Nanobody mutations against a Mesotoga nucleotidyl transferase domain protein

An isoleucine on one of the target's strands set this site apart, offering the nanobody both a side chain to lean on and a backbone to pair with. The target was a polymerase nucleotidyl transferase domain-containing protein from Mesotoga, possibly just one domain of it. All structures and binding effects here came from computation, not experiment.

Target sequence: MADNDLNLLLDQIVQLASPIRVLLFGSRARGEGSVTSDYDLLVIVKDGEGRRSTAQMLYREIKGVKTPFDIIVATESDIADYADNPFMVFKSALKEGSIIWDGQ

Starting nanobody (VHH): QVQLQESGGGLVQAGGSLRLSCAASGSLFILQTMGWYRQAPGKQRELLASIDGFGDTDYADSVKDRFTISRDNAKNTVYLQINSLKPEDTAVYYCNSILKRYGGRTSQYWGQGTQVTVSS

Predicted complex (target, then binder):
Amino acid sequence: MADNDLNLLLDQIVQLASPIRVLLFGSRARGEGSVTSDYDLLVIVKDGEGRRSTAQMLYREIKGVKTPFDIIVATESDIADYADNPFMVFKSALKEGSIIWDGQ
Amino acid sequence: QVQLQESGGGLVQAGGSLRLSCAASGSLFILQTMGWYRQAPGKQRELLASIDGFGDTDYADSVKDRFTISRDNAKNTVYLQINSLKPEDTAVYYCNSILKRYGGRTSQYWGQGTQVTVSS
């Protein structure tokens, strides 16, 4: 029923980074993955947060998640600037991803 | 929470054109799939056109040769150009926003609508 590893991962991301939104993308978002597939997450934070430092902190501090995961961190301005540069790394997450958490 | 406000409706002669606008509030407009619907008195609300954050569009067959949807992500605004208007196009036109959620779910948000009246 519930994906315990995903819930544990998401709860920690929310607690540690206070994101605006988190999107799940990749094979699990497309319904193609198995319970052992990696999690691919786009973590959107407000402007002023460091992308690299936030990602490094998340990888350092998240504990107890058995399933491999990949995190991309972007700011609101990164997302807004995407329209001017369609080759940015998070295009697939924005186009195919699903919102799994909403800080509003 | 997404709030939507339509504008640009009014009275127009048959054969004329209007450009409808819909301003969206909230962050991350690029995640919203925007759409235009209409509802004439006594009829069901019908989808006319949709556009995703990357500009991919879909149109109802009944209008695809006369209506054009577009968006300006910098202005958080979606547009519907409606050309060659007929009295049958008279309706309240609604802006819609859809957010894709995990588990195959969606959230939908609606504007209050703008009246288009086409006289002969």

Numbering ran sequentially along each chain, with no antibody scheme. In the starting model, CDR1 lay against a largely nonpolar patch, CDR2 met the target's helical K91, L94 and K95, and CDR3 ran alongside the target's I99. Each step was built on the best design so far and compared with it.

Step 1. Four mutations went in together: I30→V and L31→I in CDR1, D52→K in CDR2 and Y102→F in CDR3. On the target, I30 had touched Y82, L31 had touched L23 and L94, D52 had formed a salt bridge with K95, and Y102 had rested on L6, L24 and I100. The set was predicted to impair binding, and no reliable pose emerged. A lysine facing the target's K95 may have been repelled, though its effect was not isolated.

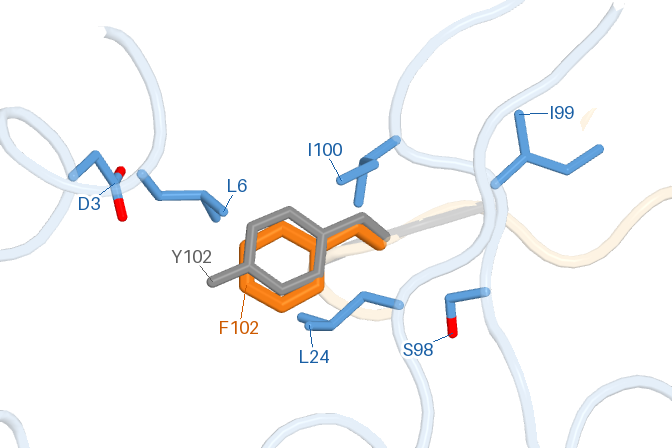
Y102→F near target residues L6, L24 and I100, with the old side chain in gray, the new one in orange and the target's residues in blue. Dashes in these pictures mark polar contacts in a single prediction; some don't hold up in repeat predictions, and the text doesn't count them.

Step 2. S27→F and L31→I both altered CDR1. S27 had only grazed the target's I20, R21 and E76, while L31 had sat against its L23 and L94. This variant was expected to be a much weaker binder and could not be placed with confidence. The bulky ring or isoleucine's earlier branching might have disturbed the loop's fit.

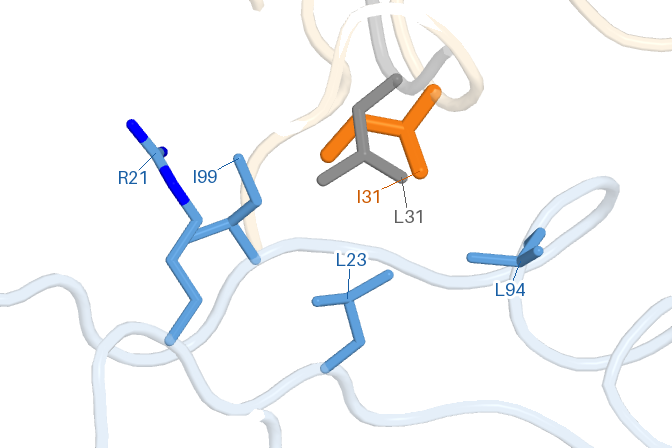
L31→I with the target's R21, L23, L94 and I99.

Step 3. L28→D and I30→F in CDR1 accompanied Y102→F and T106→E in CDR3. L28 had lain against the target's R21, I44 and I79, I30 against its Y82, and Y102 against its L6, L24 and I100; T106 had no lasting partner. The combination was computed to be unfavorable. Its pose was uncertain, leaving no contacts to explain the result.

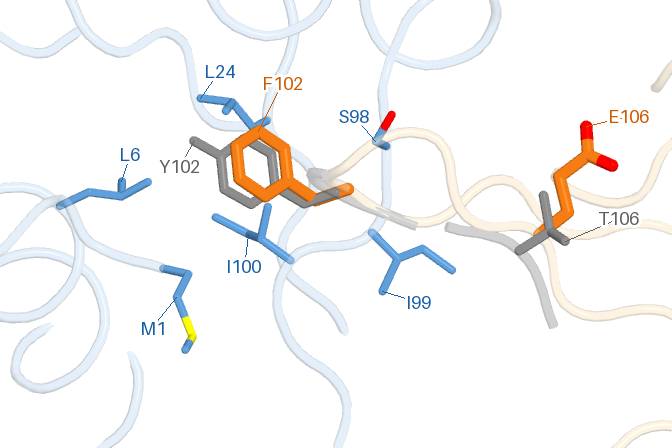
Y102→F and T106→E, with target residues including M1, L6, L24 and I100.

Step 4. L28→D was paired with I30→L, along with R105→K and S107→A in CDR3. The old CDR1 residues had covered the target's R21, I44, I79 and Y82, whereas neither CDR3 residue had touched it steadily. The prediction was strongly damaging, with no dependable binding mode. Aspartate is short and polar and may have covered the isoleucines poorly, but any of the four mutations could have contributed.

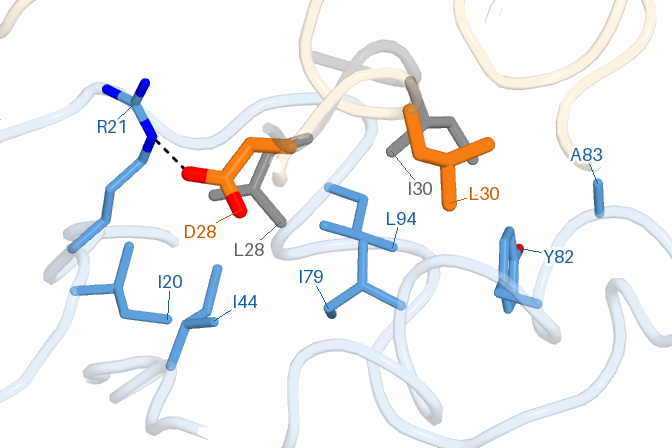
L28→D and I30→L beside the target's R21, I44, I79 and Y82.

Step 5. S27→G in CDR1 and Y102→G in CDR3 removed two side chains. S27 had brushed the target's I20, R21 and E76, and Y102 had covered its L6, L24 and I100 while pairing backbones with I99. Binding was predicted to be greatly impaired, and the model found no convincing arrangement. Glycine would leave that nonpolar surface bare and could also loosen both loops.

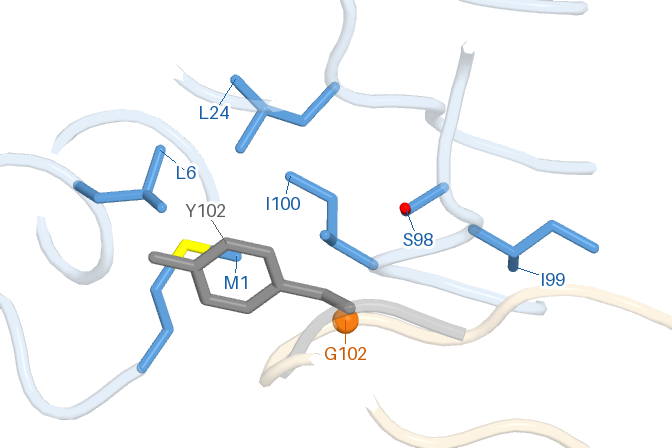
Y102→G and the target's L6, L24, I99 and I100.

Step 6. Y102→I alone replaced the CDR3 ring that had lain on the target's L6, L24 and I100. The mutation was computed to be unfavorable, and the pose became unreliable. Hydrophobicity alone was apparently not enough here: a short, branched side chain probably could not span the surface that a flat ring covered.

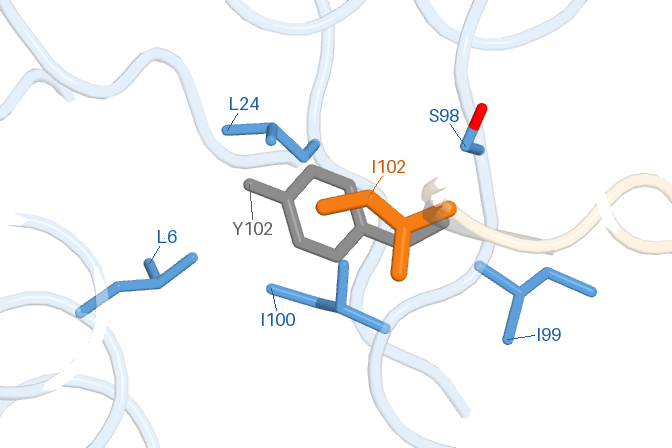
Y102→I opposite target residues L6, L24 and I100.

Step 7. L28→F and I30→L reshaped the part of CDR1 that had touched the target's R21, I44, I79 and Y82. A much weaker binder was expected from this pair, which had no well-defined pose. Both positions stayed nonpolar, so shape was the likelier problem, though the two effects could not be separated.

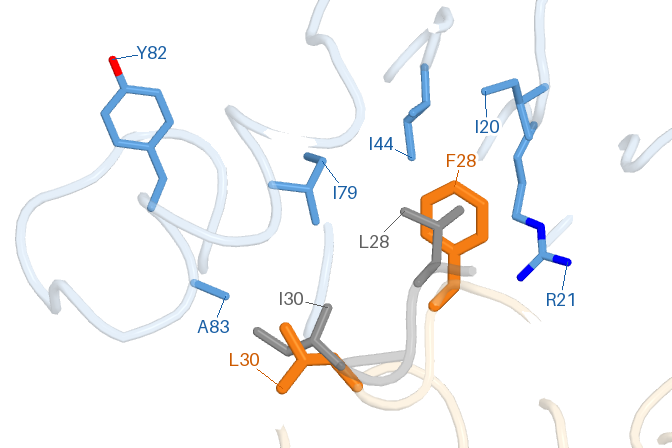
L28→F and I30→L among the target's R21, I44, I79 and Y82.

Step 8. I30→Y in CDR1 was combined with R101→L in CDR3. I30 had contacted the target's Y82, and R101 had made a salt bridge with the target's D102. Together they were predicted to be damaging. With no trustworthy pose, it remained unclear whether the larger residue at 30 or the replacement at 101 mattered more.

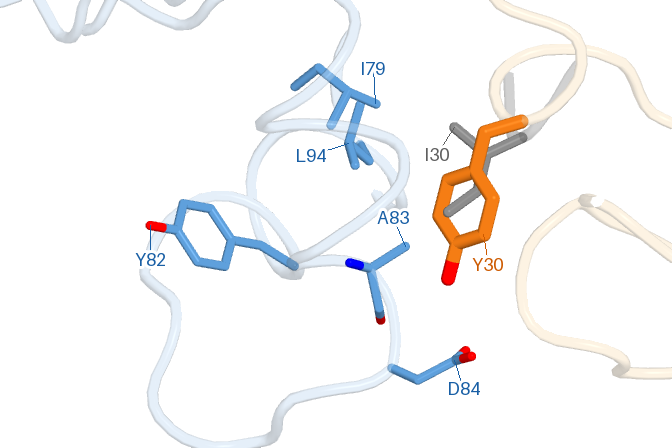
I30→Y near the target's I79, Y82, A83 and L94.

Step 9. S27→T added a methyl group to a CDR1 residue that had skimmed the target's I20, R21 and E76. Y102→F removed the hydroxyl from the CDR3 ring lying on the target's L6, L24 and I100. The pair was predicted to impair binding. No settled pose was available to show why such small changes mattered.

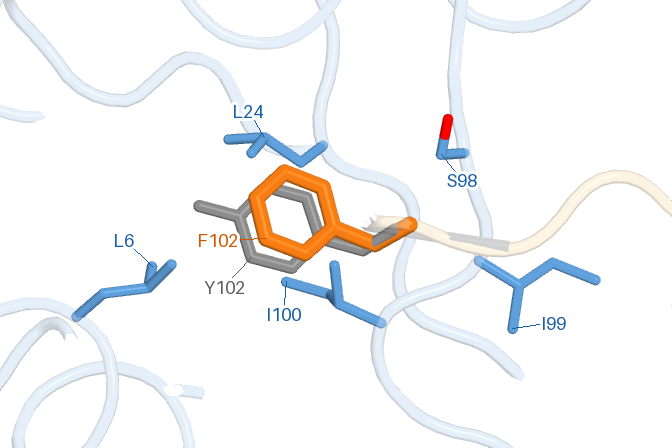
Y102→F with target residues L6, L24, I99 and I100.

Step 10. L28→F and I30→L in CDR1 were joined by L99→F and Y102→N in CDR3. On the target, the first two positions had touched R21, I44, I79 and Y82, the third I99, and the fourth L6, L24 and I100. The set was computed to be highly unfavorable and gave no credible pose. Asparagine seemed a poor match for a nonpolar patch, but the CDR1 pair had already fared badly without it in step 7.

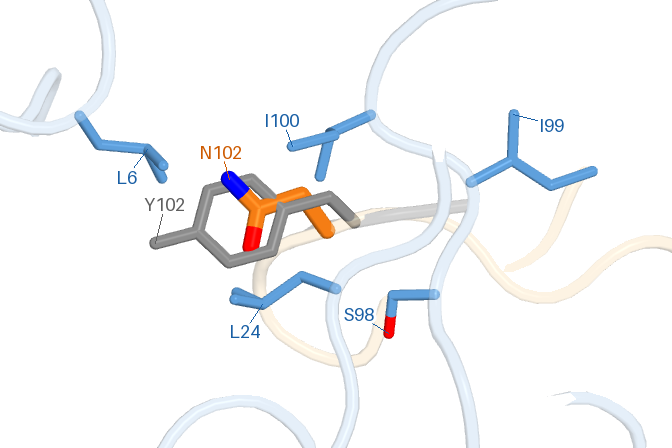
Y102→N facing the target's L6, L24 and I100.

Step 11. F54→Y in CDR2 came with R101→W in CDR3. F54 had nestled among the target's Y82, K91, L94 and K95, and R101 had paired with its D102. The variant was expected to be a weaker binder, and its placement was uncertain. The added hydroxyl may have lacked a partner, or tryptophan may have been too bulky.

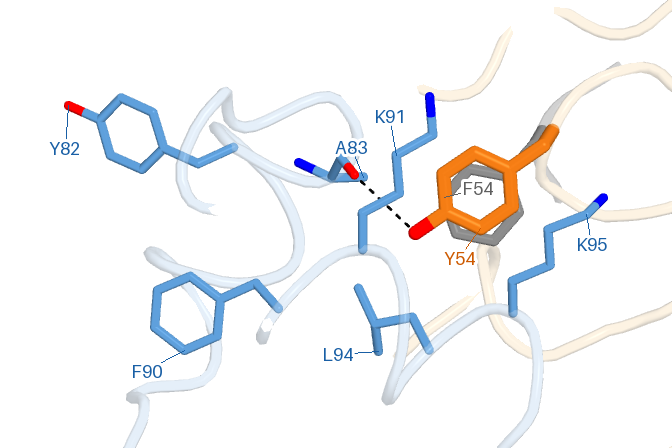
F54→Y amid target residues Y82, K91, L94 and K95.

Step 12. L28→E put an acid in place of the CDR1 leucine that had touched the target's R21, I44 and I79. This single mutation was predicted to improve binding, and the variant became the best design so far. E28 lost the contact with I44 but still lay against R21 and I79, and it formed a salt bridge with R21. The binder's S27 also gained a hydrogen bond to that arginine. Glutamate probably suited this mixed surface because its methylenes could pack while its carboxylate met the charge. The shorter aspartate had been tried only alongside other mutations.

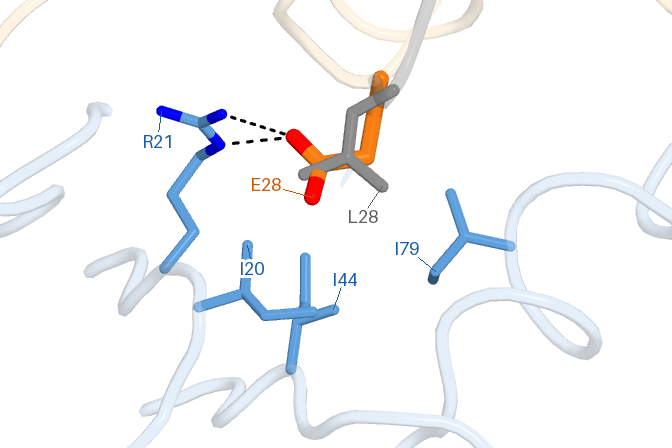
L28→E beside the target's I20, R21, I44 and I79.

Step 13. K100→R and Y102→F were made in CDR3. Both old residues had paired backbones with the target's I99; K100 had also hydrogen-bonded to the target's E96 backbone, and Y102 had covered its L6, L24 and I100. The pair was predicted to be advantageous and was carried forward with E28. R100 now bonded to the backbone of the target's L94, K95 and G97, plausibly because a guanidinium group can reach several carbonyls at a helix end. F102 kept the tyrosine's contacts, and the pairing with I99 held. Neither mutation was tested alone, although the presence of F102 here suggested that it need not have caused the losses in steps 1, 3 and 9.

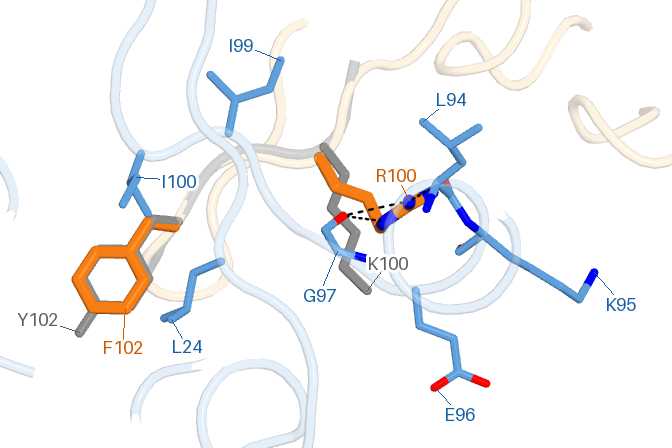
Y102→F and K100→R, with target residues including L24, L94, K95, G97 and I99.

Step 14. E28→V replaced the CDR1 glutamate that had touched the target's I79 and formed a salt bridge with its R21. It was predicted to be severely damaging, and no clear pose remained. Valine has neither the charge nor the reach of glutamate, which probably explained the loss.

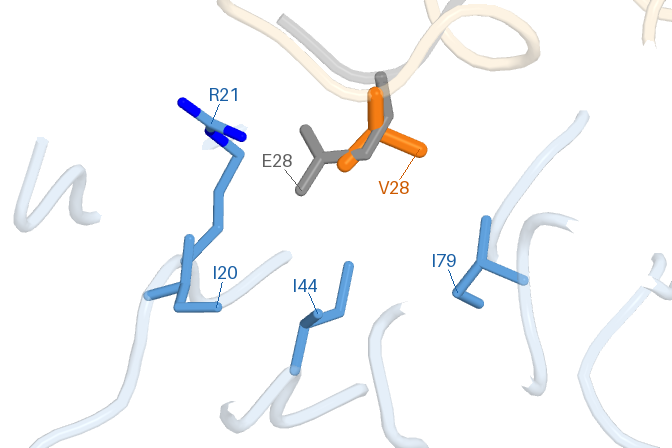
E28→V near target residues R21, I44 and I79.

Step 15. D52→T in CDR2 was combined with R101→Y, G103→P and Q108→N in CDR3. D52 and R101 had formed salt bridges with the target's K95 and D102, respectively, while G103 and Q108 had no regular partners. The result was expected to be a stronger binder, and all four mutations were kept. Both salt bridges disappeared, but Y101 settled against the target's I99 and the binder's R100 gained contact with S98. T52, P103 and N108 made no consistent contact. Added packing along the strand may have outweighed the lost charge pairs, and proline may have stiffened CDR3, but no mutation could be credited individually.

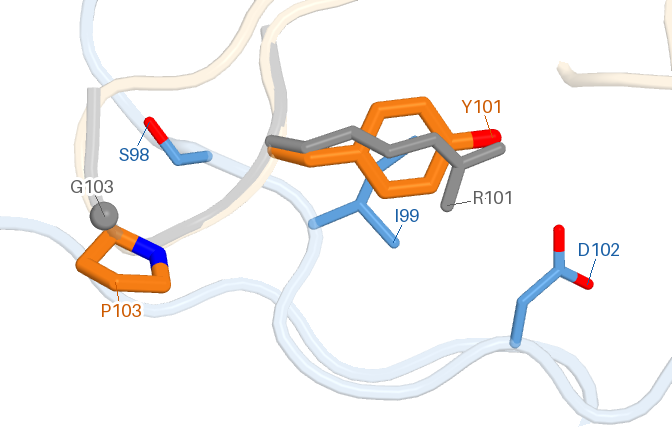
R101→Y and G103→P with the target's S98, I99 and D102.

Step 16. E28→V was made on this updated design, where the CDR1 glutamate still touched the target's I79 and paired with its R21. The mutation was computed to be strongly unfavorable. This time the contacts could be read: V28 still touched R21, but the salt bridge and the contact with I79 were gone. That supported the inference that both length and charge mattered here.

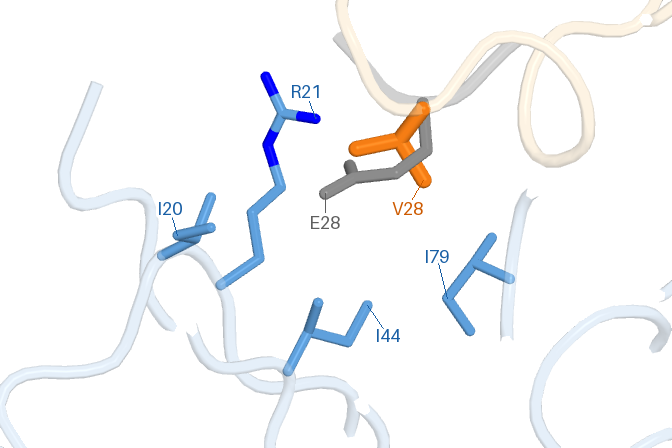
E28→V with the target's I20, R21, I44 and I79.

Step 17. D56→Q in CDR2 went in with R100→L in CDR3. D56 by now made only glancing contact with the target's K95, whereas R100 had bonded to the backbone of its K95, G97 and I99 and rested on S98. The pair was predicted to impair binding substantially, leaving the pose unresolved. Leucine's side chain cannot donate hydrogen bonds, making it the likelier cause, though it was not isolated.

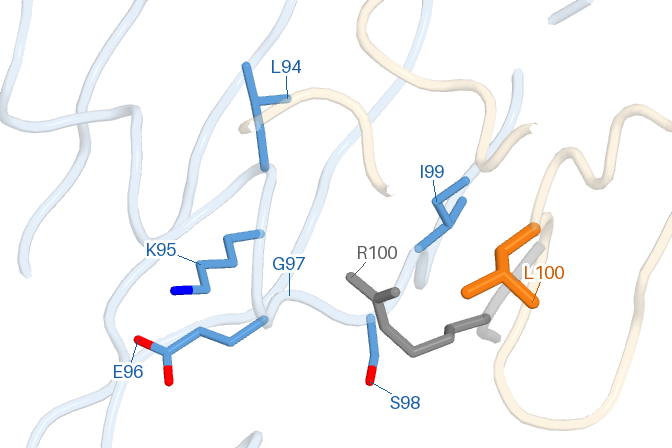
R100→L alongside target residues K95, G97, S98 and I99.

Step 18. L31→E introduced an acid where a CDR1 leucine had pressed against the target's L23 and L94. The variant was expected to be a far weaker binder and lacked a reliable pose. Unlike position 28, this position had touched only leucines, so a carboxylate would probably have been buried without a partner.

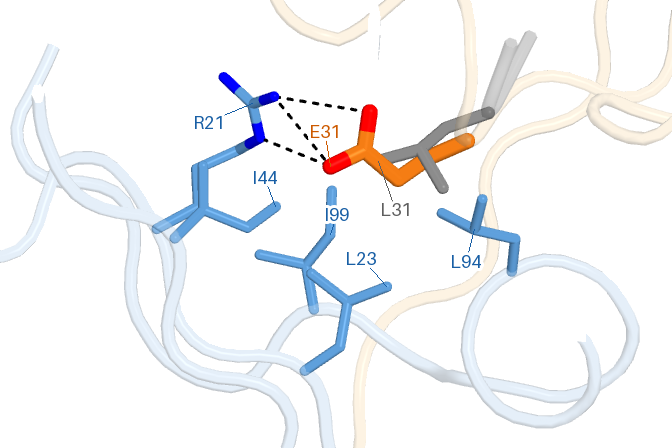
L31→E near the target's R21, L23 and L94.

Step 19. L99→M and Y101→F altered the two CDR3 residues whose side chains had rested on the target's I99. The pair was computed to be markedly unfavorable. F101 kept its contact, while M99 scarcely reached the isoleucine. Looser packing by the flexible methionine was a plausible cause, but the missing hydroxyl could also have mattered, and the contacts did not fully explain so large a drop.

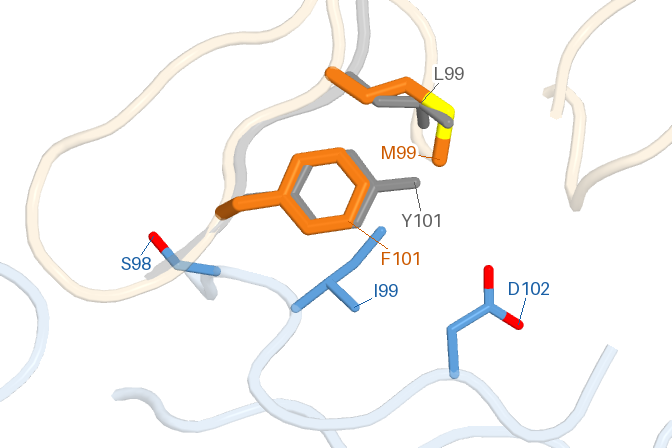
Y101→F and L99→M with target residues S98, I99 and D102.

The best design overall came from step 15 and carried L28→E, D52→T, K100→R, R101→Y, Y102→F, G103→P and Q108→N. It was expected to be a much stronger binder than the starting nanobody, although its modelled interface was only moderately confident.

Final nanobody: QVQLQESGGGLVQAGGSLRLSCAASGSEFILQTMGWYRQAPGKQRELLASITGFGDTDYADSVKDRFTISRDNAKNTVYLQINSLKPEDTAVYYCNSILRYFPGRTSNYWGQGTQVTVSS

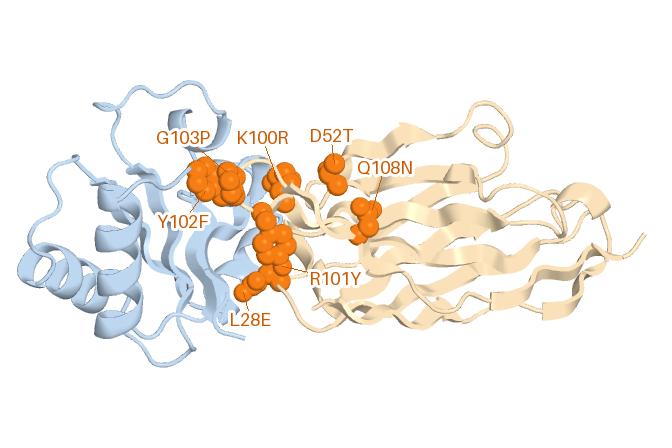
The whole final complex, with the target in pale blue, the nanobody in pale orange and the side chains that differ from the start as orange spheres.

The predictions favored a CDR3 whose backbone paired with the target's I99 through binder positions 100 and 102. Around that pairing, they favored leucine at 99 and tyrosine at 101 against the same isoleucine, arginine at 100 to bond with the target's K95 and G97 backbone, and an aromatic ring at 102 over its L6, L24 and I100. In CDR1, the clearest preference was for glutamate at 28, long enough to touch the target's I79 while pairing with R21. The binder's nonpolar I30, L31 and F54 converged on the target's L94, with L31 also covering L23 and F54 lying against K91 and K95.

The predictions argued against valine at 28, an acid at 31 and isoleucine at 102. Evidence against glycine or asparagine at 102, leucine at 100, methionine at 99 and replacements at 27, 30 or 54 was less direct, since each came with other mutations. The starting salt bridges from binder positions 52 and 101 appeared dispensable, at least when given up as part of the set in step 15.